Scientist: A valine sits in a loop of the target, with a lysine beside it and an arginine close by. The protein is the transcriptional regulator MraZ from Myxococcales, and the design facing it is an 85-residue minibinder.

Target sequence: MKGLFFVFRGLHEHLLDDKGRVAFPAGFRETLERLSGKDQFVLTQSLYEPCLVAITEEDFSMQAKKVRSLPASNPAVMEFKRVVIASSCVMSIDKVGRVSIPKELRAYAGLEREVVWAGVIDRIEFWSKARWDERTARRLQDTQTLEKLRNTLEGFGL

Starting binder: GELEEKEEAFDAIVEALKRQIDAANIELLALKPKVDDREEAGIVDEKTEALIEQIEAVLQELDVLHGRADFYAFLRDQARALRAQ

Here is the predicted structure of the unmutated complex.
């Protein structure tokens, strides 16, 4: 792989406890340390999917810097600020490998007992298991969307 | 057919791995409060360290199990796609 030694990859199913804590995947923790040198990351709301997104503090800083340069009068820019920037939290991984998910982020993603961490190269998505499964099932049933996806990806050489 | 047998075999492996993942996650839920309880009581001794080491081992096992489940699910799906041809 060209220059991509440290990416987030794979699906990791875990259980959320009564206090809103969940195991952070050991491999993702290792990758996070190699990318950022820290046992910390930013957790925020996804604008496009009913899930949470985990990214490095550096990547979040880059996104915030970019958004600051955009026209504040644009409704989409303000929505991004409200949904993604305002909801963001720095997460620390404790000594037993858990992260504590704030109540409002749990409500946004509809988190229940069963959850999934999904590594998607430059970031991690964090989902309720139910929402993850529903999205996957819906995508497999939508043949028109699948055909459009195939055509687009072929244009990128995939 | 042979492709159907392969798909079924891979699917059986995925289901077995999912059961192991479930069991490991339940074990984590049982272990982590024990560390919390000992720390709240001010007990930081060799038994507390052993519990933390046990938790770390289960987390590493979960990583392995998830990776294997992903791999065999890919093989199952590949066999399924070939069978549909």
């Amino acid at each position: 792989m060209k220059g991509l030694f440290f990416v987030f990859r794979g699906l990791h199913e875990h259980l959320l406890d009564d206090k809103g804590r969940v195991a952070f995947p050991a491999g993702f923790r290792e990758t996070l340390e190699r990318l950022s040198g820290k046992d910390q990351f930013v957790l925020t709301q996804s604008l496009y999917e009913p899930c949470l997104v985990a990214i490095t503090e550096e990547d979040f800083s880059m996104q915030a810097k970019k958004v600051r340069s955009l026209p504040a009068s644009n409704p989409a820019v303000m929505e991004f600020k409200r949904v993604v920037i305002a909801s963001s939290c720095v997460m620390s991984i404790d000594k037993v490998g858990r992260v504590s998910i704030p109540k409002e982020l749990r409500a946004y993603a509809g988190l229940e007992r069963e959850v999934v961490w999904a590594g998607v190269i430059d970031r991690i998505e964090f989902w309720s298991k139910a929402r993850w499964d529903e999205r996957t099932a819906r995508r497999l049933q939508d043949t028109q969307t699948l055909e459009k996806l195939r055509n687009t990806l072929e244009g990128f050489g995939l | 057919g042979e492709l159907e047998e392969k798909e079924e075999a891979f699917d059986a492996i995925v289901e077995a791995l999912k059961r192991q993942i479930d069991a490991a996650n339940i074990e984590l839920l049982a272990l982590k409060p024990k560390v919390d309880d000992r720390e709240e009581a001010g007990i930081v001794d060799e038994k507390t360290e052993a519990l933390i080491e046990q938790i770390e081992a289960v987390l590493q096992e979960l990583d392995v199990l998830h990776g294997r489940a992903d791999f065999y699910a890919f093989l199952r799906d590949q066999a399924r796609a070939l069978r549909a041809q």

How do they meet?

Colleague: That valine is target V96, touched by binder K32 and V35 from helix 1 and I55 from helix 2. Binder D36 and E39 form salt bridges with nearby basic residues, while binder N25, L29, H66 and D70 follow the target strand from L11 to L15. All structures and binding effects here come from computation, not measurement.

Scientist: Each round builds on the best design so far, the parent sequence. What does the replacement E49Q do?

Colleague: It ranks lower. Binder E49, in helix 2, has no lasting contact with the target, yet removing its charge leaves the binding mode uncertain. The contacts do not explain why.

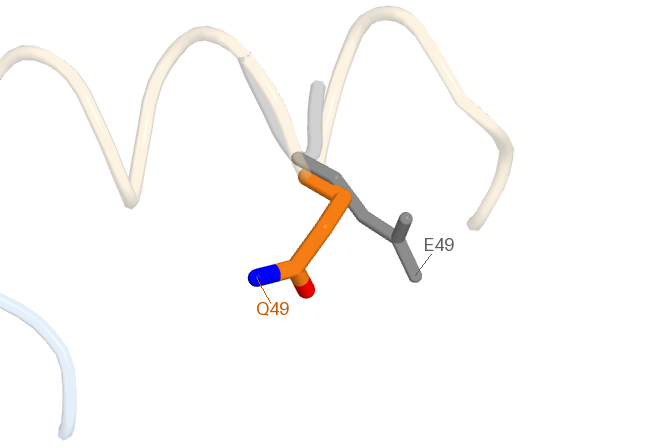
E49Q is shown with the old side chain gray and the new orange; target residues, blue in close-ups, are too distant to appear. Here and below, any dashes link polar atoms that lie close in one sampled model; a bond that most other predictions lack is treated as absent in the text.

Scientist: What about L29N, in helix 1?

Colleague: That is a large predicted loss. The leucine rests against target L15 and D17, whereas the asparagine variant cannot be placed reliably. A polar amide is probably a poor partner for the hydrophobic side chain of L15.

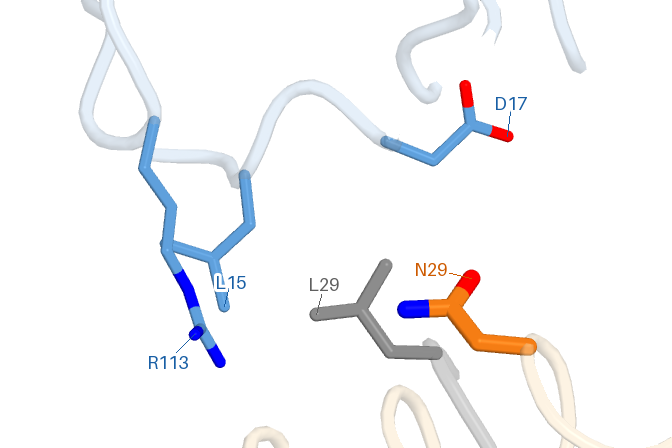
L29N is overlaid on the earlier pose, beside target L15, D17 and R113.

Scientist: And K32F, a turn further along?

Colleague: It ranks far lower. The lysine lies against target V96 and R98 and donates a hydrogen bond to the V96 backbone. Phenylalanine removes a positive charge near R98 but cannot make that bond, which may be why no convincing complex emerges.

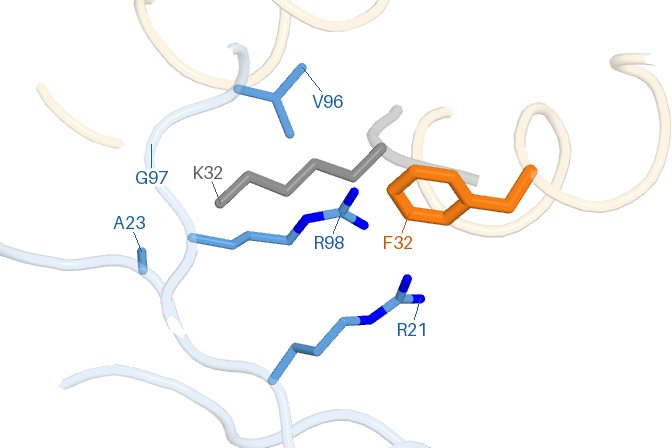
K32F is overlaid on the earlier pose, with target R21, A23, V96, G97 and R98.

Scientist: How does E39D/D70N fare?

Colleague: It ranks higher and becomes the parent sequence. In helix 1, the shorter D39 keeps the salt bridge to target K95 but stops packing against it, while binder I52 now touches that lysine. In helix 2, N70 keeps the hydrogen bond to the target L11 backbone without carrying a charge. Neither replacement can be credited alone.

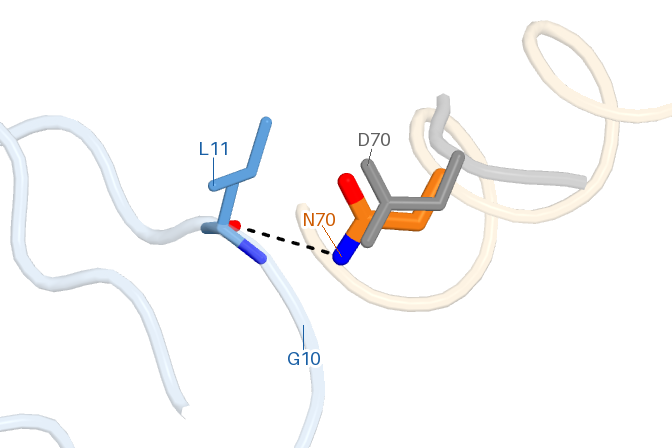
D70N is shown beside target G10 and L11.

Scientist: What happens with D22Y, in helix 1?

Colleague: It is expected to enhance affinity, and is carried forward. The aspartate sits near target E13, another negative charge, whereas tyrosine leans on target L15. Binder K18 gains a salt bridge to E13 and binder I26 reaches L15, although binder L62 and H66 lose their packing on target H14. Less repulsion and better cover for the leucine plausibly both contribute.

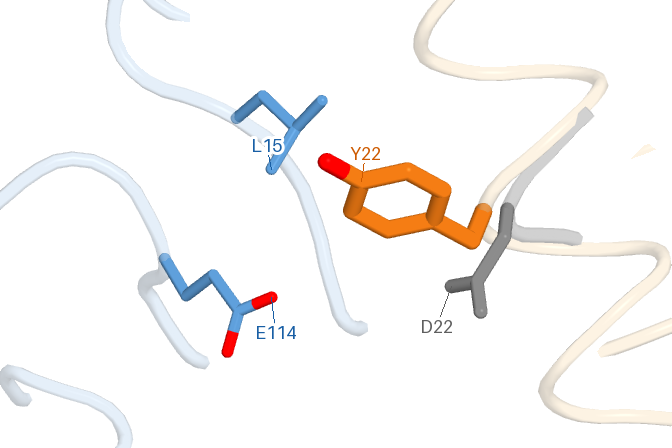
D22Y appears with target L15 and E114.

Scientist: And H66N, in helix 2?

Colleague: The predicted effect is negative. Asparagine still touches target H12 and bonds to the E13 backbone, but lacks the histidine's hydrogen bond to H12 and its packing against E13. Binder K18 and I21 now touch E13, and binder L62 returns to target H14, apparently without making up for the ring.

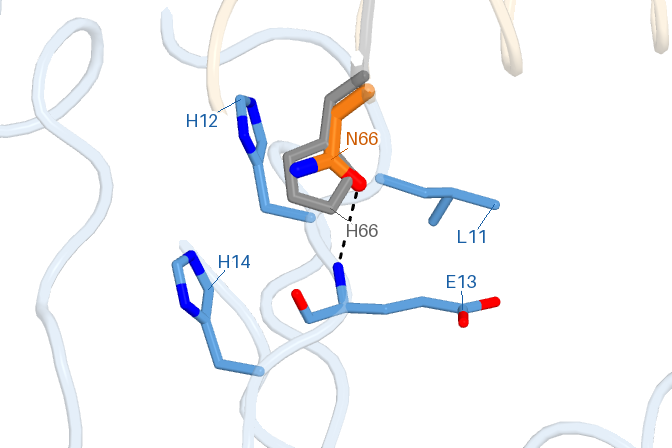
H66N is shown along target L11, H12, E13 and H14.

Scientist: What does L28W do in helix 1?

Colleague: It underperforms badly in silico. The leucine only grazes target A23, while tryptophan presses against target V22, A23 and R98. However, binder N25 loses its hydrogen bond to target H14, and binder K32 leaves target V96 for a salt bridge with D17, close to the target's positive R21 and R98. The bulky ring seems to gain its contacts at its neighbours' expense.

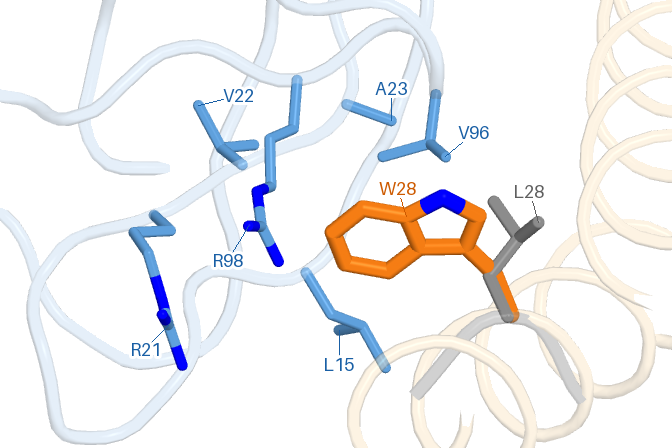
L28W is drawn among target L15, R21, V22, A23, V96 and R98.

Scientist: How about V35L/H66Y, one in each helix?

Colleague: The pair ranks far lower. In the parent sequence, V35 touches target V96 and H66 bonds to target H12 and E13; with both enlarged, the model finds no dependable arrangement. Crowding is possible at either position, and this round cannot separate them.

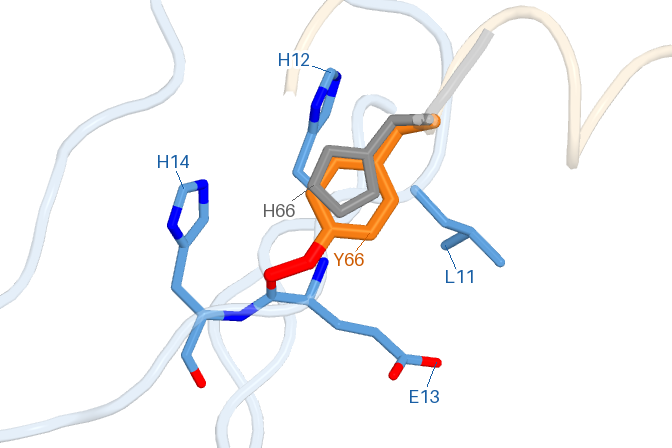
H66Y appears beside target L11, H12, E13 and H14.

Scientist: And K32M/E40D, both in helix 1?

Colleague: The predicted loss is large, and the binder's placement becomes uncertain. Methionine resembles the lysine's hydrocarbon stem but cannot donate its hydrogen bond to the target V96 backbone. Binder E40 has no persistent target contact, so position 32 is the likelier cause, though E40D may contribute.

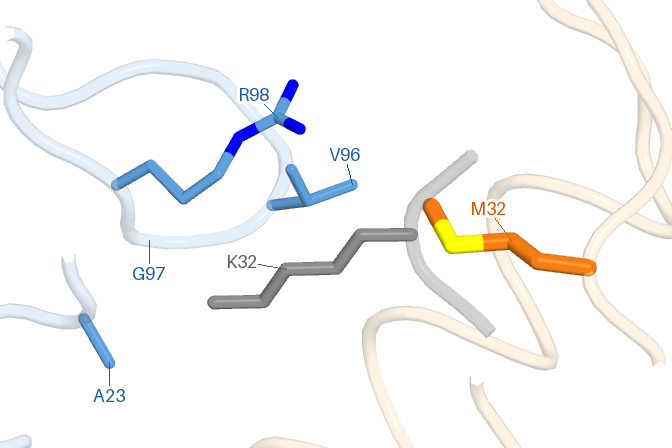
K32M is overlaid on the earlier pose, near target A23, V96, G97 and R98.

Scientist: What comes of Y22V/L59V?

Colleague: It is expected to reduce affinity sharply. Binder V22 no longer reaches target L15. In helix 2, L59 brushes target A23, A26, V96 and G97, but valine brushes only A26. Binder I26, I52 and I55 also lose their packing on target L15, K95 and V96, respectively. Either shortened side chain could leave the interface underfilled.

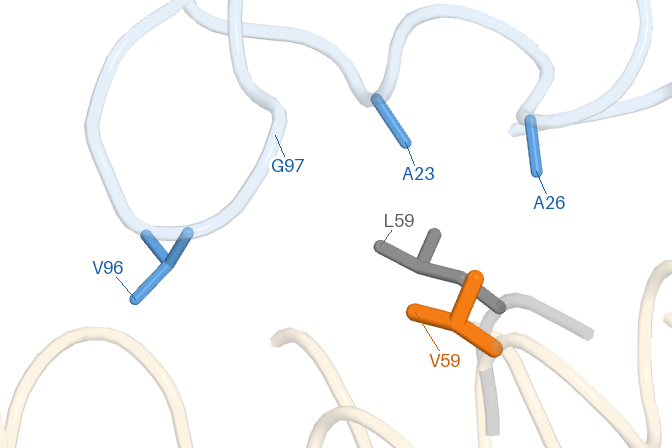
L59V is shown with target A23, A26, V96 and G97.

Scientist: What about I55L, in helix 2?

Colleague: The predicted effect is strongly negative. Isoleucine sits against target V96, while leucine finds no stable partner and the binder shifts. Binder K18 loses its salt bridge to target E13, binder L29 leaves target D17, and binder K32 loses its bond to the V96 backbone. The two side chains are isomers, so the position of the branch probably matters.

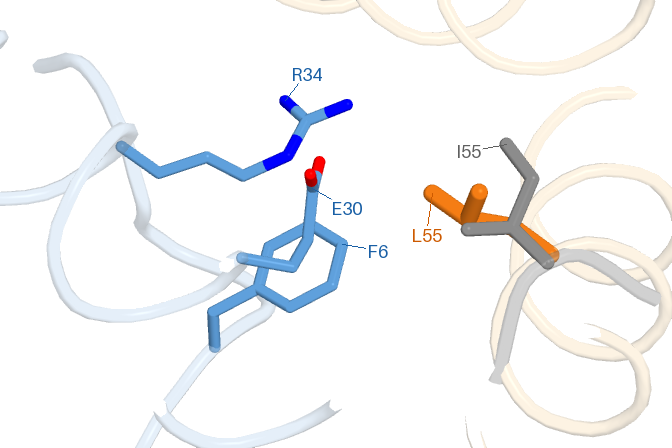
I55L is shown with the old binder laid onto the new pose, near target F6, E30 and R34.

Scientist: And H66A?

Colleague: It ranks far lower, with no trustworthy bound structure. A methyl group cannot reproduce the histidine's hydrogen bonds and packing with target H12 and E13. Asparagine retains some of these, which may explain its milder penalty.

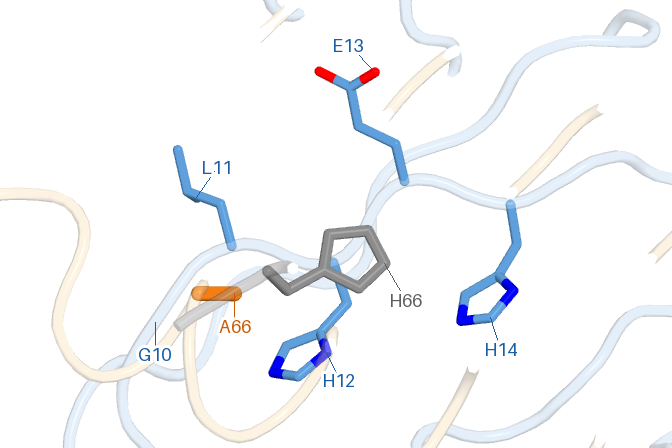
H66A is overlaid on the earlier pose, along target G10 through H14.

Scientist: How does K32Y fare?

Colleague: It outperforms the parent sequence in silico and takes its place. Like lysine, tyrosine bonds to the target V96 backbone and lies against V96 and R98, but it brings no positive charge. Binder I52 moves from target K95 to V96, while binder V35 and L29 lose their packing on target V96 and D17. The contrast with phenylalanine suggests that the hydroxyl matters, although that replacement sits in an earlier parent sequence.

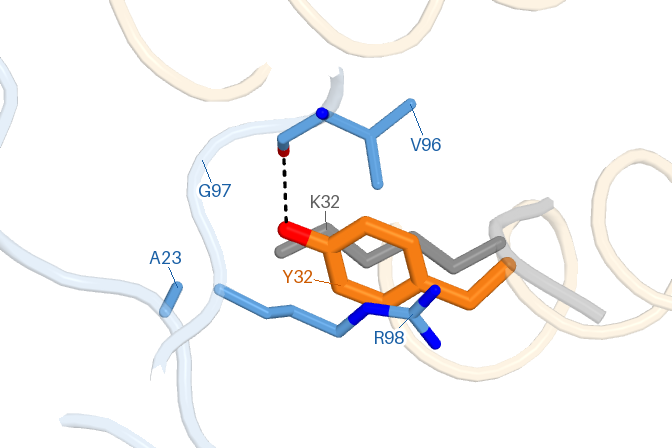
K32Y appears with target A23, V96, G97 and R98.

Scientist: What does Y22W do?

Colleague: It brings a large predicted loss. Tyrosine's contact with target L15 gives way to a complex too uncertain to interpret. The larger double ring may not fit the same space.

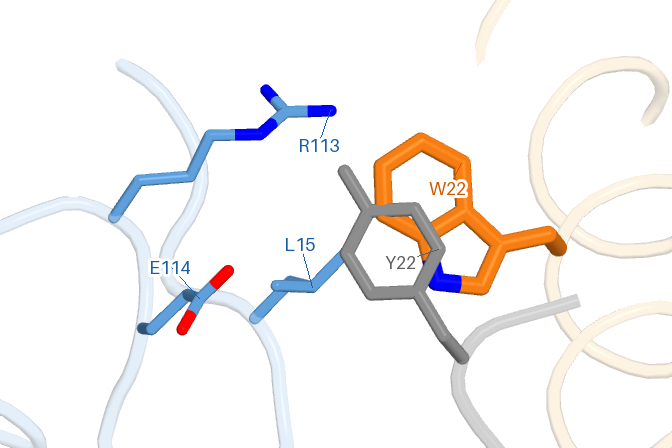
Y22W is overlaid on the earlier pose, beside target L15, R113 and E114.

Scientist: And Y32L/L59F?

Colleague: That pair underperforms in silico. Binder L32 still touches target V96 and R98 but loses the backbone hydrogen bond, while F59 makes fuller contact with target A23, V96 and G97. Binder K18, Y22 and L29 gain packing, but binder I52 and I55 come off V96, and binder D63 stops packing on target A26. The missing bond or the added bulk could be responsible.

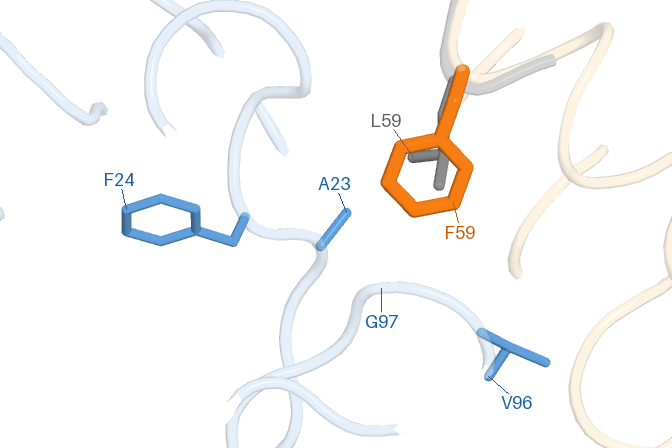
L59F is drawn with target A23, F24, V96 and G97.

Scientist: What happens with I55T?

Colleague: The predicted effect is about neutral, so the parent sequence keeps I55. Threonine preserves the contact with target V96. Binder V35 and I52 regain target V96 and K95, while binder H66 loses its hydrogen bond to target H12. Threonine branches at the beta carbon, as isoleucine does and leucine does not, suggesting that shape counts for more than hydrophobicity here.

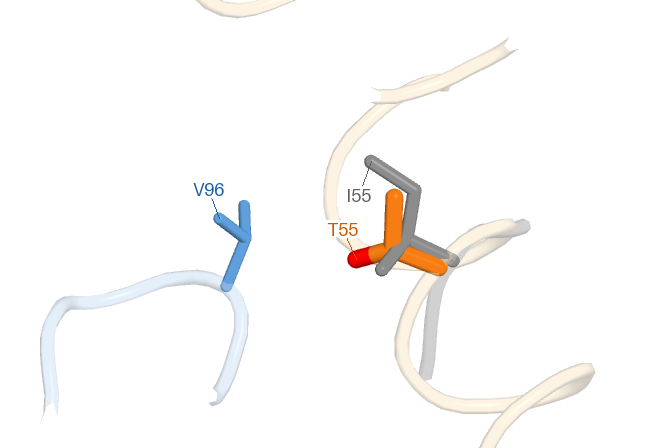
I55T is shown beside target V96.

Scientist: And E56Q, next door in helix 2?

Colleague: It ranks about level and is not kept. Glutamate and glutamine both merely skim target K95, so the charge seems to contribute little.

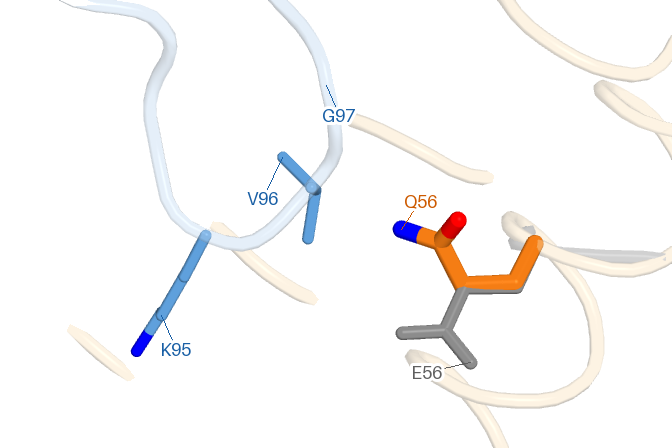
E56Q appears near target K95, V96 and G97.

Scientist: Which design comes out best overall?

Colleague: The one carrying D22Y/K32Y/E39D/D70N. It ranks far higher than the start, and its interface is predicted with confidence.

Final binder: GELEEKEEAFDAIVEALKRQIYAANIELLALYPKVDDRDEAGIVDEKTEALIEQIEAVLQELDVLHGRANFYAFLRDQARALRAQ

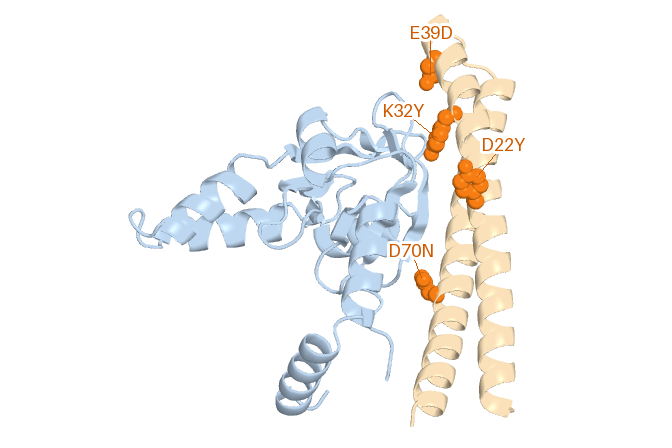
The final complex has the target pale blue and the binder pale orange, with the side chains of D22Y/K32Y/E39D/D70N as orange spheres.

Scientist: So what does this target want from a binder?

Colleague: Around target V96, the predictions favor a side chain at binder position 32 that both packs and donates a hydrogen bond to the backbone, with tyrosine the best of those tried. They also favor a beta-branched residue at 55. Acidic binder residues meet the surrounding positive charges: D36 pairs with target R21 and R98, and D39 with target K95.

Along the strand, they favor covering target L15 with binder Y22, I26 and L29, and keeping binder H66 against target H12 and E13. Binder N25, D63 and N70 add hydrogen bonds to the target backbone, although N25, I26, D36 and D63 are never varied, so their roles rest on modelled contacts alone.

The predictions argue against losing the donor at binder position 32, tryptophan at 22 or 28, an acid at 22, asparagine at 29, leucine at 55 and smaller side chains at 66. Extra contact from a bulkier residue is not expected to help when it pulls neighbours away from V96.